An antibody Fv against a dodecin domain-containing protein

The starting design was an antibody Fv whose two chains shared a helix and the neighbouring strands of a dodecin domain-containing protein. Residues are numbered sequentially along each chain, not by an antibody numbering scheme. Every structure and every change in binding described here was computed, and none was measured in the lab.

Target sequence: MPPAKDYVRRRRPSPRITSETAKVIKLVGTSTDSWEDAAQSALDDADETLEGITGIEIESQTADVQDGRIQEYTTTIHVSFGLQR

Starting design: VH: DVQLQESGPSLVKPSQTLSLTCSVTGDSVSKRSWSWIRKFPGNRLEYMGYVRRRRPPLYNPSLKSRISITRDTSKNQYYLDLNSVTTEDTATYYCANIFEGYWGQGTLVTVSA VL: DIVLTQSPATLSVTPGNSVSLSCRASQSVDSVLHWYQQKSHESPRLLIKYADLRASGIPSRFRGRGRGTRFRLSINSVETEDFGMYFCQQSFLFPYTFGGGTKLEIK

The two are predicted to dock like this:
């Protein structure tokens, strides 16, 4: 997910990562608007707790359906970030 | 140095609205997500909900339409309103930013006739 | 809601010994599981975030591990300042939930 890495750097530059070690965590985001916004929701929360976010990978996109209508979008992402020593 | 301080009444009668204020110093209430959490007698913790930086607040479904969390950027404060309280709402209430791990000291609110 | 079950409820230990506290989730929370300490008359203090990342200022004797449904907090060489309550907390799926706690007390 190279674009997410560029996005993070432009909006909120992370400290320079001097380690080659990266960690990946799985997060779930939801939205009533879209799968893209659901992913951003999860990333917004991660951005508050993690430094050095470099990118995301989409694992899945699902939606709750009721009476033939989508009620809520769910996007599961893997967020990569550098470990700071 | 971020500090959080709860304020509000320590006694509320059943059916009334419990209203609490969290005063934030050392950080901007507009730049973070801010939570209300309560601890019941017996040490059970409940995450009540949070106001989010760029999104509508999220509330624990167990509280449904009784809860409202709002903020006032000019005062650097955020608020809890919990409507129609019962004695089961007796708890110590904490304001917190759980993402950074900042918590207030907590304030005991007793709901009693 | 995801239920977090902590065991044991109480753990008695002589300072200098090591302990391990357990937290189980009713369904997977991946690695999005955090640990707090709360001493008497104090606010909760974040120890470990995302299963194994120590929060700022937390001594290296505190270590977390786990993924999925099973998590542990280890404290090597317990010090007198470590006695108090320990809670696990998940922020994988809303509503976020806490464990019932483990009381760490002097033997």
């Amino acid at each position: 997910m190279p674009p997410a890495k560029d996005y993070v750097r432009r909006r909120r530059p992370s400290p320079r990562i001097t380690s080659e070690t990266a960690k990946v965590i799985k997060l779930v985001g939801t939205s009533t608007d879209s799968w893209e916004d659901a992913a951003q929701s999860a990333l917004d929360d991660a951005d508050e707790t993690l430094e050095g976010i470099t990118g995301i990978e989409i694992e899945s996109q699902t939606a709750d359906v009721q009476d033939g209508r989508i009620q809520e979008y769910t996007t599961t992402i893997h967020v990569s970030f550098g470990l700071q020593r | 140095d971020v500090q959080l301080q709860e304020s509000g009444p320590s006694l509320v009668k059943p059916s009334q609205t419990l209203s609490l204020t969290c005063s934030v110093t050392g950080d901007s209430v507009s730049k973070r997500s801010w939570s209300w959490i309560r601890k019941f007698p017996g040490n059970r913790l409940e995450y009540m909900g949070y106001v989010r930086r760029r999104r509508p607040p999220l509330y624990n479904p167990s509280l449904k339409s009784r809860i409202s969390i709002t903020r006032d950027t000019s005062k650097n404060q955020y608020y809890l309103d919990l409507n129609s309280v019962t004695t089961e709402d007796t708890a110590t209430y904490y304001c917190a930013n759980i993402f950074e791990g900042y918590w207030g000291q907590g304030t005991l609110v007793t709901v009693s006739a | 809601d995801i239920v977090l079950t902590q065991s044991p409820a109480t753990l008695s230990v002589t300072p200098g010994n090591s302990v391990s506290l357990s937290c189980r989730a009713s369904q997977s929370v991946d690695s999005v599981l955090h640990w707090y300490q709360q001493k008497s008359h104090e606010s909760p203090r974040l120890l470990i975030k995302y299963a194994d990342l120590r929060a700022s200022g937390i001594p290296s004797r505190f270590r977390g591990r786990g993924r999925g449904t099973r998590f542990r907090l280890s404290i090597n060489s317990v010090e007198t300042e470590d006695f108090g309550m320990y809670f696990c907390q998940q922020s994988f799926l809303f509503p976020y939930t806490f464990g019932g706690g483990t009381k760490l007390e002097i033997k």

The heavy chain lay along the target's acidic helix. Heavy-chain Ser33 and Tyr50 hydrogen-bonded to target Glu48 and Asp45 respectively, Arg53 and Arg55 formed salt bridges with the helix's aspartates, and Phe99 rested near its end. The light chain covered the strands, with Val32, Tyr50, Leu53, Phe92 and Leu93 against a largely hydrophobic surface that included target Ile25, Leu27, Val28 and Phe81. Light-chain Asp30 and Lys49 hydrogen-bonded to the target's backbone, and Asp52 paired with target Lys23. This design served as the first running best.

The first trial was heavy-chain Phe99Leu, and there was reason to expect that it made binding stronger. In CDR-H3, the phenylalanine had lain against target Asp45, Glu48 and Thr49, whereas the leucine touched only Thr49. Light-chain Arg67, in the framework, also gained a hydrogen bond to the backbone of target Val24. The smaller side chain may have let this particular design settle more comfortably, though the contacts did not establish that. The swap was carried forward.

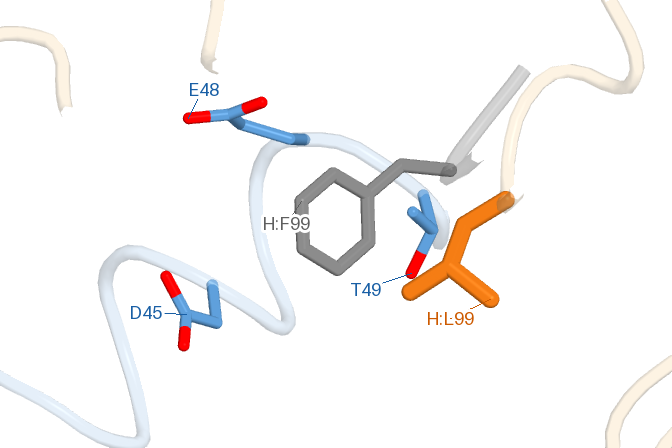
Heavy-chain Phe99Leu beside target Asp45, Glu48 and Thr49, with the old side chain in gray, the new one in orange and the target's residues in blue. These views use one predicted model apiece and draw its polar contacts as dashes; a bond that most other predictions lack is treated as absent in the text.

The heavy-chain Ser33Leu variant was predicted to be a much worse binder than the running best. This CDR-H1 serine had hydrogen-bonded to target Glu48 through both its backbone and its side chain. Leucine merely leaned on the glutamate, and a new contact between light-chain Leu53 and target Lys23 did not compensate. A carboxylate at an interface needs polar partners, which a small hydroxyl side chain probably supplied well. Ser33 stayed.

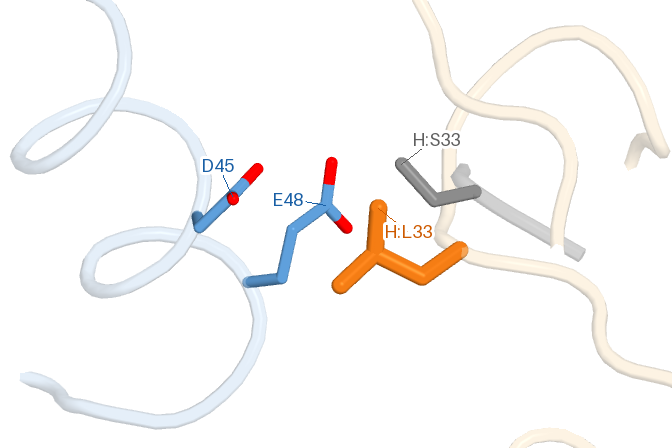
Heavy-chain Ser33Leu with target Asp45 and Glu48.

Against the running best, light-chain Phe92Asp likely lost on binding by a wide margin. The CDR-L3 phenylalanine had covered target Lys26 and Val28, which the aspartate hardly reached. Light-chain Leu93 also came off Val28, and light-chain Asp30 and Arg67 lost their hydrogen bonds to the target's backbone. A nearby lysine might seem to invite an acid, but no salt bridge formed. The ring had apparently been using the lysine's hydrocarbon stem as a packing surface, and it was retained.

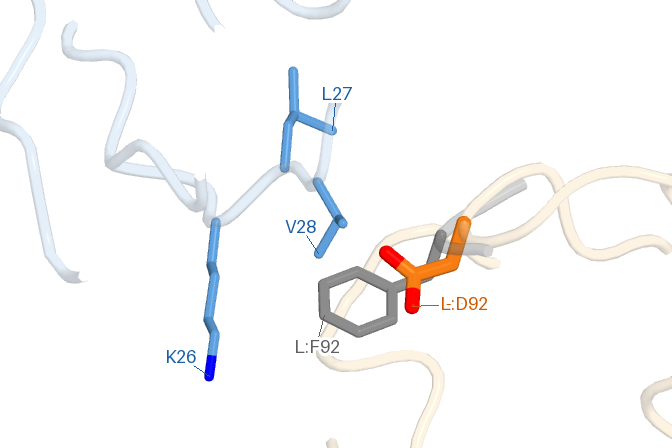
Light-chain Phe92Asp with target Lys26, Leu27 and Val28.

Put simply, light-chain Leu53Phe was expected to make the binder stick less tightly. Leucine in this CDR-L2 position had touched target Phe81. Phenylalanine kept that contact and reached target Lys23 and Leu83 as well, while light-chain Arg67 lost its bond to Val24. The wider reach brought no benefit, and the contacts did not clearly explain the loss. The running best kept its leucine.

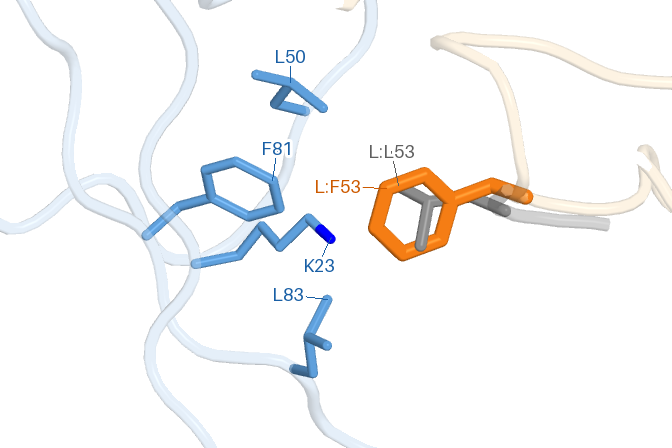
Light-chain Leu53Phe among target Lys23, Leu50, Phe81 and Leu83.

The computed outcome of light-chain Tyr50Glu was a large loss of binding. This CDR-L2 tyrosine had bridged strand and helix, lying against target Ile25, Thr49 and Leu50 and hydrogen-bonding to Thr49. The variant could not be placed on the target with confidence, so its contacts were unknown. Glutamate presumably failed to replace the ring's broad nonpolar face and brought a negative charge close to an already acidic helix. The swap was dropped.

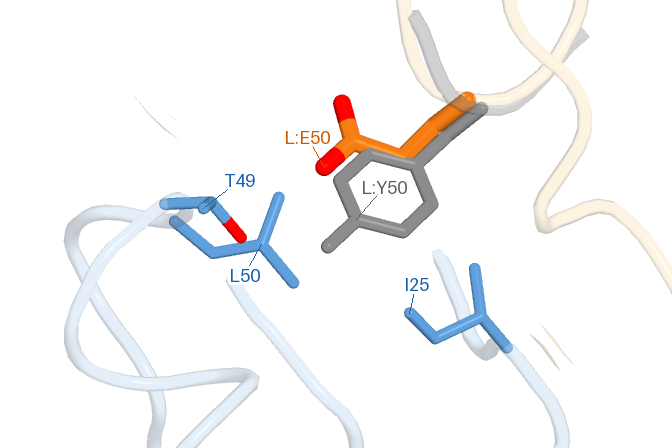
Light-chain Tyr50Glu, laid onto the earlier design's pose, with target Ile25, Thr49 and Leu50.

The next trial, light-chain Phe92Gln, gave reason to expect weaker binding. Where phenylalanine had sat firmly on target Lys26 and Val28, glutamine only grazed those residues and Leu27. Light-chain Leu93 again left Val28, and Arg67 lost its bond to Val24. The setback was smaller than with aspartate, which suggested that losing the hydrophobic ring was costly in itself and that a short, charged replacement added to the cost. Phe92 remained.

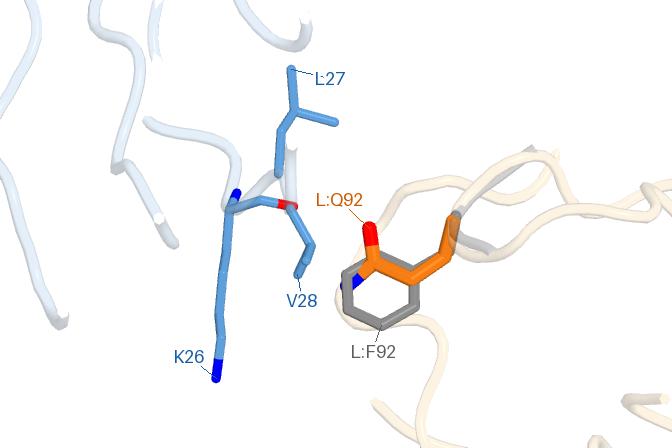
Light-chain Phe92Gln with target Lys26, Leu27 and Val28, the old binder laid onto the new pose.

The heavy-chain Leu99Asp variant was modelled as a far worse binder than the running best. Leucine had rested on target Thr49, but with aspartate no reliable binding arrangement emerged. The position faced a stretch of helix bearing Asp45 and Glu48, so charge repulsion and the loss of nonpolar contact were both plausible causes. Leu99 was kept.

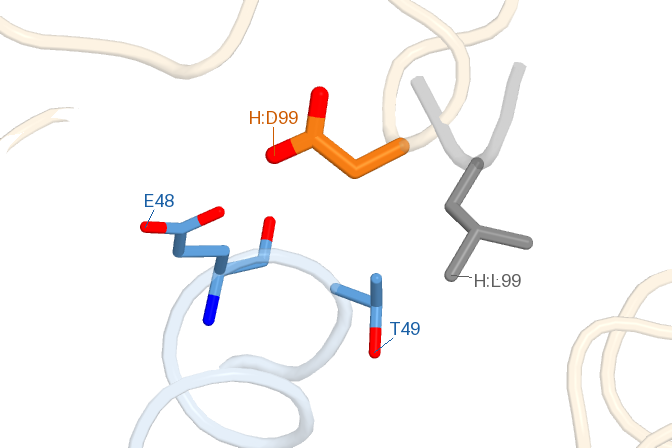
Heavy-chain Leu99Asp with target Glu48 and Thr49.

Set against the running best, heavy-chain Arg55Phe likely won on binding. The CDR-H2 arginine had formed salt bridges with target Asp37 and Asp44 and touched Ser41. Phenylalanine instead lay along the helix against Asp37, Gln40 and Ser41, while heavy-chain Arg53 took up a salt bridge with Asp44. Heavy-chain Leu99 exchanged its packing on Thr49 for a backbone hydrogen bond to it and gained contact with Asp45. Light-chain Tyr50 and Arg67 lost their hydrogen bonds to Thr49 and Val24.

Exposed salt bridges often contribute little, because water competes for both partners. A flat ring covering the helix may therefore have been worth more, especially with neighbouring arginines available to meet the charge. This variant became the running best.

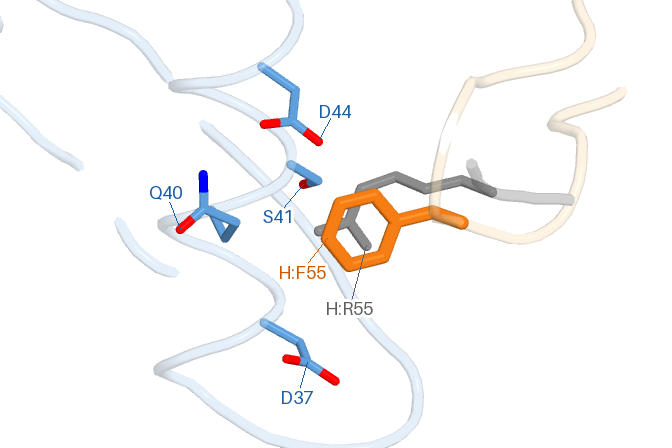
Heavy-chain Arg55Phe with target Asp37, Gln40, Ser41 and Asp44.

In plain terms, heavy-chain Ser33Tyr/Tyr50Lys/Arg54Ser was predicted to make the binder stick much less tightly. Tyr33 lay against target Asp45 and Glu48 and kept the backbone hydrogen bond to Glu48, but not the side-chain one. Lys50, in CDR-H2, made a salt bridge with Asp45 in place of the tyrosine's hydrogen bond and packing. Ser54 scarcely reached Asp44, with which the arginine had formed a salt bridge. Contacts around Thr49 were rearranged, and light-chain Leu93 left Val28. No single swap could be blamed, although the result agreed with the earlier cost of enlarging Ser33. None of the three was kept.

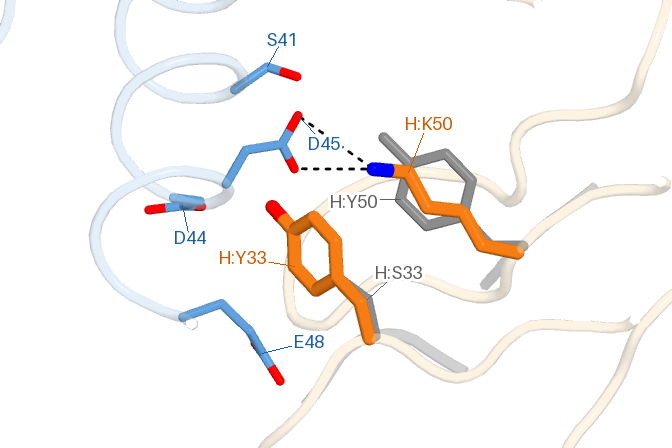
Heavy-chain Ser33Tyr and Tyr50Lys with target Ser41, Asp44, Asp45 and Glu48.

For light-chain Val32Trp, the predicted outcome was a severe loss of binding. The CDR-L1 valine had sat against target Leu27, and the tryptophan variant had no dependable position on the target. Both side chains are hydrophobic, so size was the likelier problem, with an indole probably too large for the space a valine had filled. Val32 stayed in place.

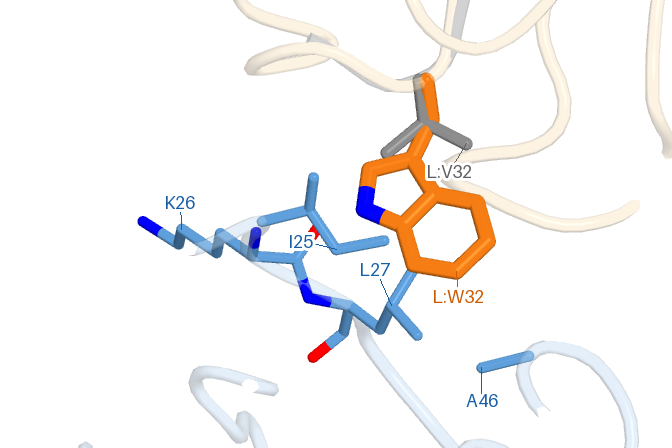
Light-chain Val32Trp, laid onto the earlier design's pose, with target Ile25, Lys26, Leu27 and Ala46.

There was reason to expect that light-chain Ser31Gln left binding about where it was. The CDR-L1 serine had only brushed target Ile25, while the longer glutamine hydrogen-bonded to Lys23. Light-chain Tyr50 gained a bond from its own backbone to Lys23, and Arg67 regained its bond to Val24. These polar contacts may have done little more than replace bonds to water. The running best was unchanged.

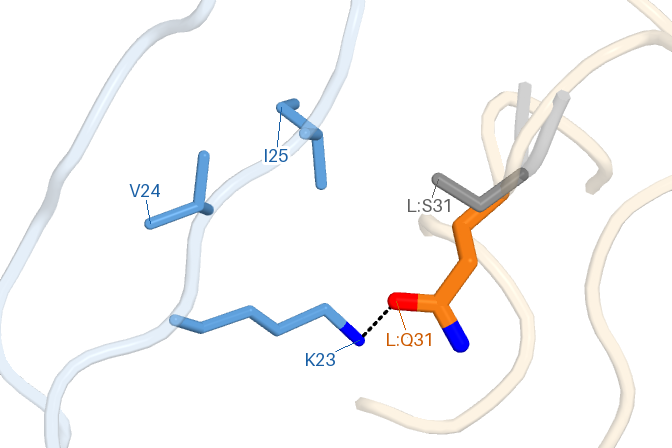
Light-chain Ser31Gln with target Lys23, Val24 and Ile25.

The variant combining heavy-chain Ile98Leu/Glu100Ile with light-chain Ser31Met was predicted to be a better binder than the running best. In CDR-H3, Leu98 settled against target Asp45 and Glu48, where isoleucine had made no lasting contact. Glu100 had been just within reach of Glu48 and Thr49, and the isoleucine replacing it had no consistent partner. Light-chain Met31 lay against Lys23 and Ile25, which the serine had left largely uncovered. Heavy-chain Leu99 moved off Asp45 and Glu48 and back onto Thr49, heavy-chain Arg53 released Asp44, and light-chain Tyr50 and Arg67 recovered their hydrogen bonds.

The added nonpolar contact could have helped, as could removing a negative charge near Glu48, but the trial did not separate these effects. All three swaps were carried forward.

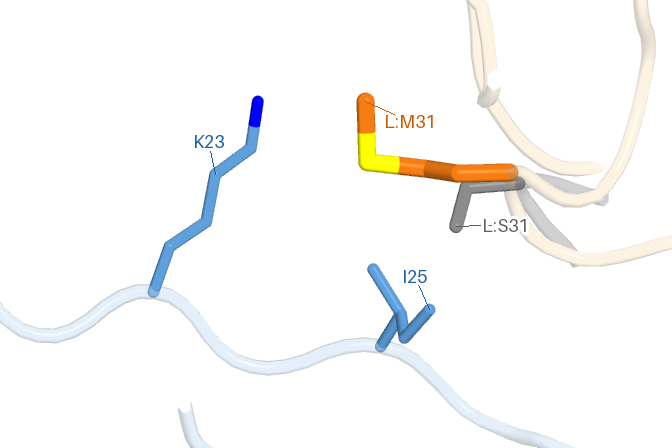
Light-chain Ser31Met with target Lys23 and Ile25.

Compared with the running best, heavy-chain Tyr50Asp likely lost on binding. Tyrosine had both touched and hydrogen-bonded to target Asp45, whereas aspartate held no stable contact. Heavy-chain Arg52 and Arg53 picked up salt bridges with Asp45 and Asp44, and Leu99 replaced Leu98 against Asp45. Light-chain Met31 slipped off Ile25, and Arg67 lost its bond to Val24. The new salt bridges apparently could not make up for replacing Asp45's aromatic hydrogen-bond donor with a like charge. The tyrosine was retained.

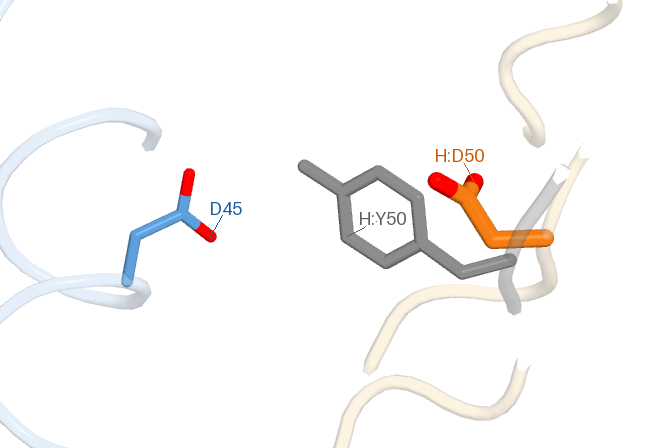
Heavy-chain Tyr50Asp with target Asp45.

Put simply, heavy-chain Leu99Phe was expected to make the binder stick about as well as before. The restored phenylalanine rested on target Thr49 just as leucine had, and heavy-chain Ile100 now touched Thr49 too. Leucine's earlier advantage thus seemed to depend on its surroundings, which had since changed on both sides in CDR-H3. Either hydrophobic residue served here, and the running best kept leucine.

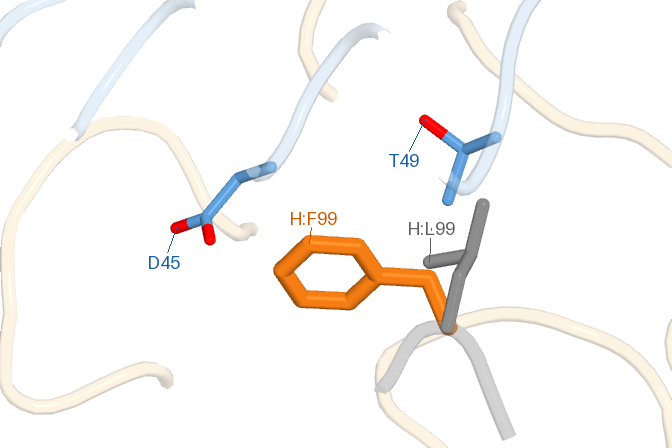
Heavy-chain Leu99Phe with target Asp45 and Thr49.

The modelled outcome of heavy-chain Arg32Val/Arg52Leu/Phe55Met was a steep loss of binding. Arg32, in CDR-H1, had made only glancing contact with target Glu48, as had Arg52, in CDR-H2, with Ser41 and Asp45. Phe55 had covered Asp37, Gln40 and Ser41. The way the variant sat on the target was too uncertain to give new contacts. The arginines may have attracted the acidic helix even without close pairing, and methionine may have been a poor substitute for the ring, but the causes could not be told apart. The swaps were discarded.

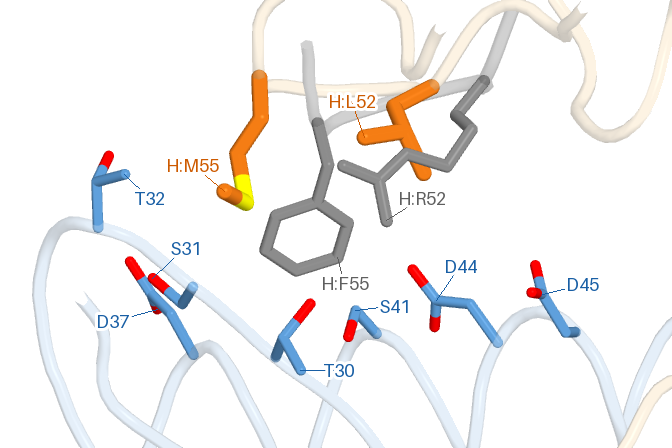
Heavy-chain Phe55Met and Arg52Leu, laid onto the earlier design's pose, with target residues including Asp37, Ser41, Asp44 and Asp45.

The best design overall carried heavy-chain Arg55Phe/Ile98Leu/Phe99Leu/Glu100Ile and light-chain Ser31Met. It was predicted to bind far better than the starting design, and its interface was modelled with confidence.

Final design: VH: DVQLQESGPSLVKPSQTLSLTCSVTGDSVSKRSWSWIRKFPGNRLEYMGYVRRRFPPLYNPSLKSRISITRDTSKNQYYLDLNSVTTEDTATYYCANLLIGYWGQGTLVTVSA VL: DIVLTQSPATLSVTPGNSVSLSCRASQSVDMVLHWYQQKSHESPRLLIKYADLRASGIPSRFRGRGRGTRFRLSINSVETEDFGMYFCQQSFLFPYTFGGGTKLEIK

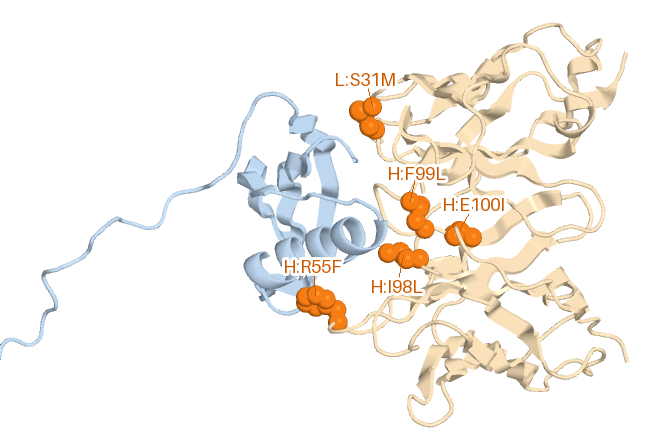
The whole final complex, with the target in pale blue, the binder in pale orange and the side chains that differ from the start as orange spheres.

Along the target's helix, the predictions favored a mixture of hydrogen-bond donors and nonpolar cover. That meant a small serine at heavy-chain 33 for Glu48, a tyrosine at heavy-chain 50 for Asp45, a phenylalanine at heavy-chain 55 over Asp37, Gln40 and Ser41, and leucine or phenylalanine at heavy-chain 99 on Thr49. Heavy-chain Arg54 met the charge of Asp44, though it was never tested alone. Likewise, heavy-chain Leu98 and Ile100 and light-chain Met31 were supported only as a group.

On the strands, the predictions favored hydrophobic side chains of the right size: light-chain Val32 on Leu27, Tyr50 across Ile25, Thr49 and Leu50, Leu53 on Phe81, and Phe92 on Lys26 and Val28. They argued against placing acids opposite the acidic helix, replacing the light chain's contacting aromatic rings with polar residues, and adding bulk at heavy-chain 33 or light-chain 32 and 53. Extra hydrogen bonds or salt bridges were not in themselves a sign of stronger predicted binding.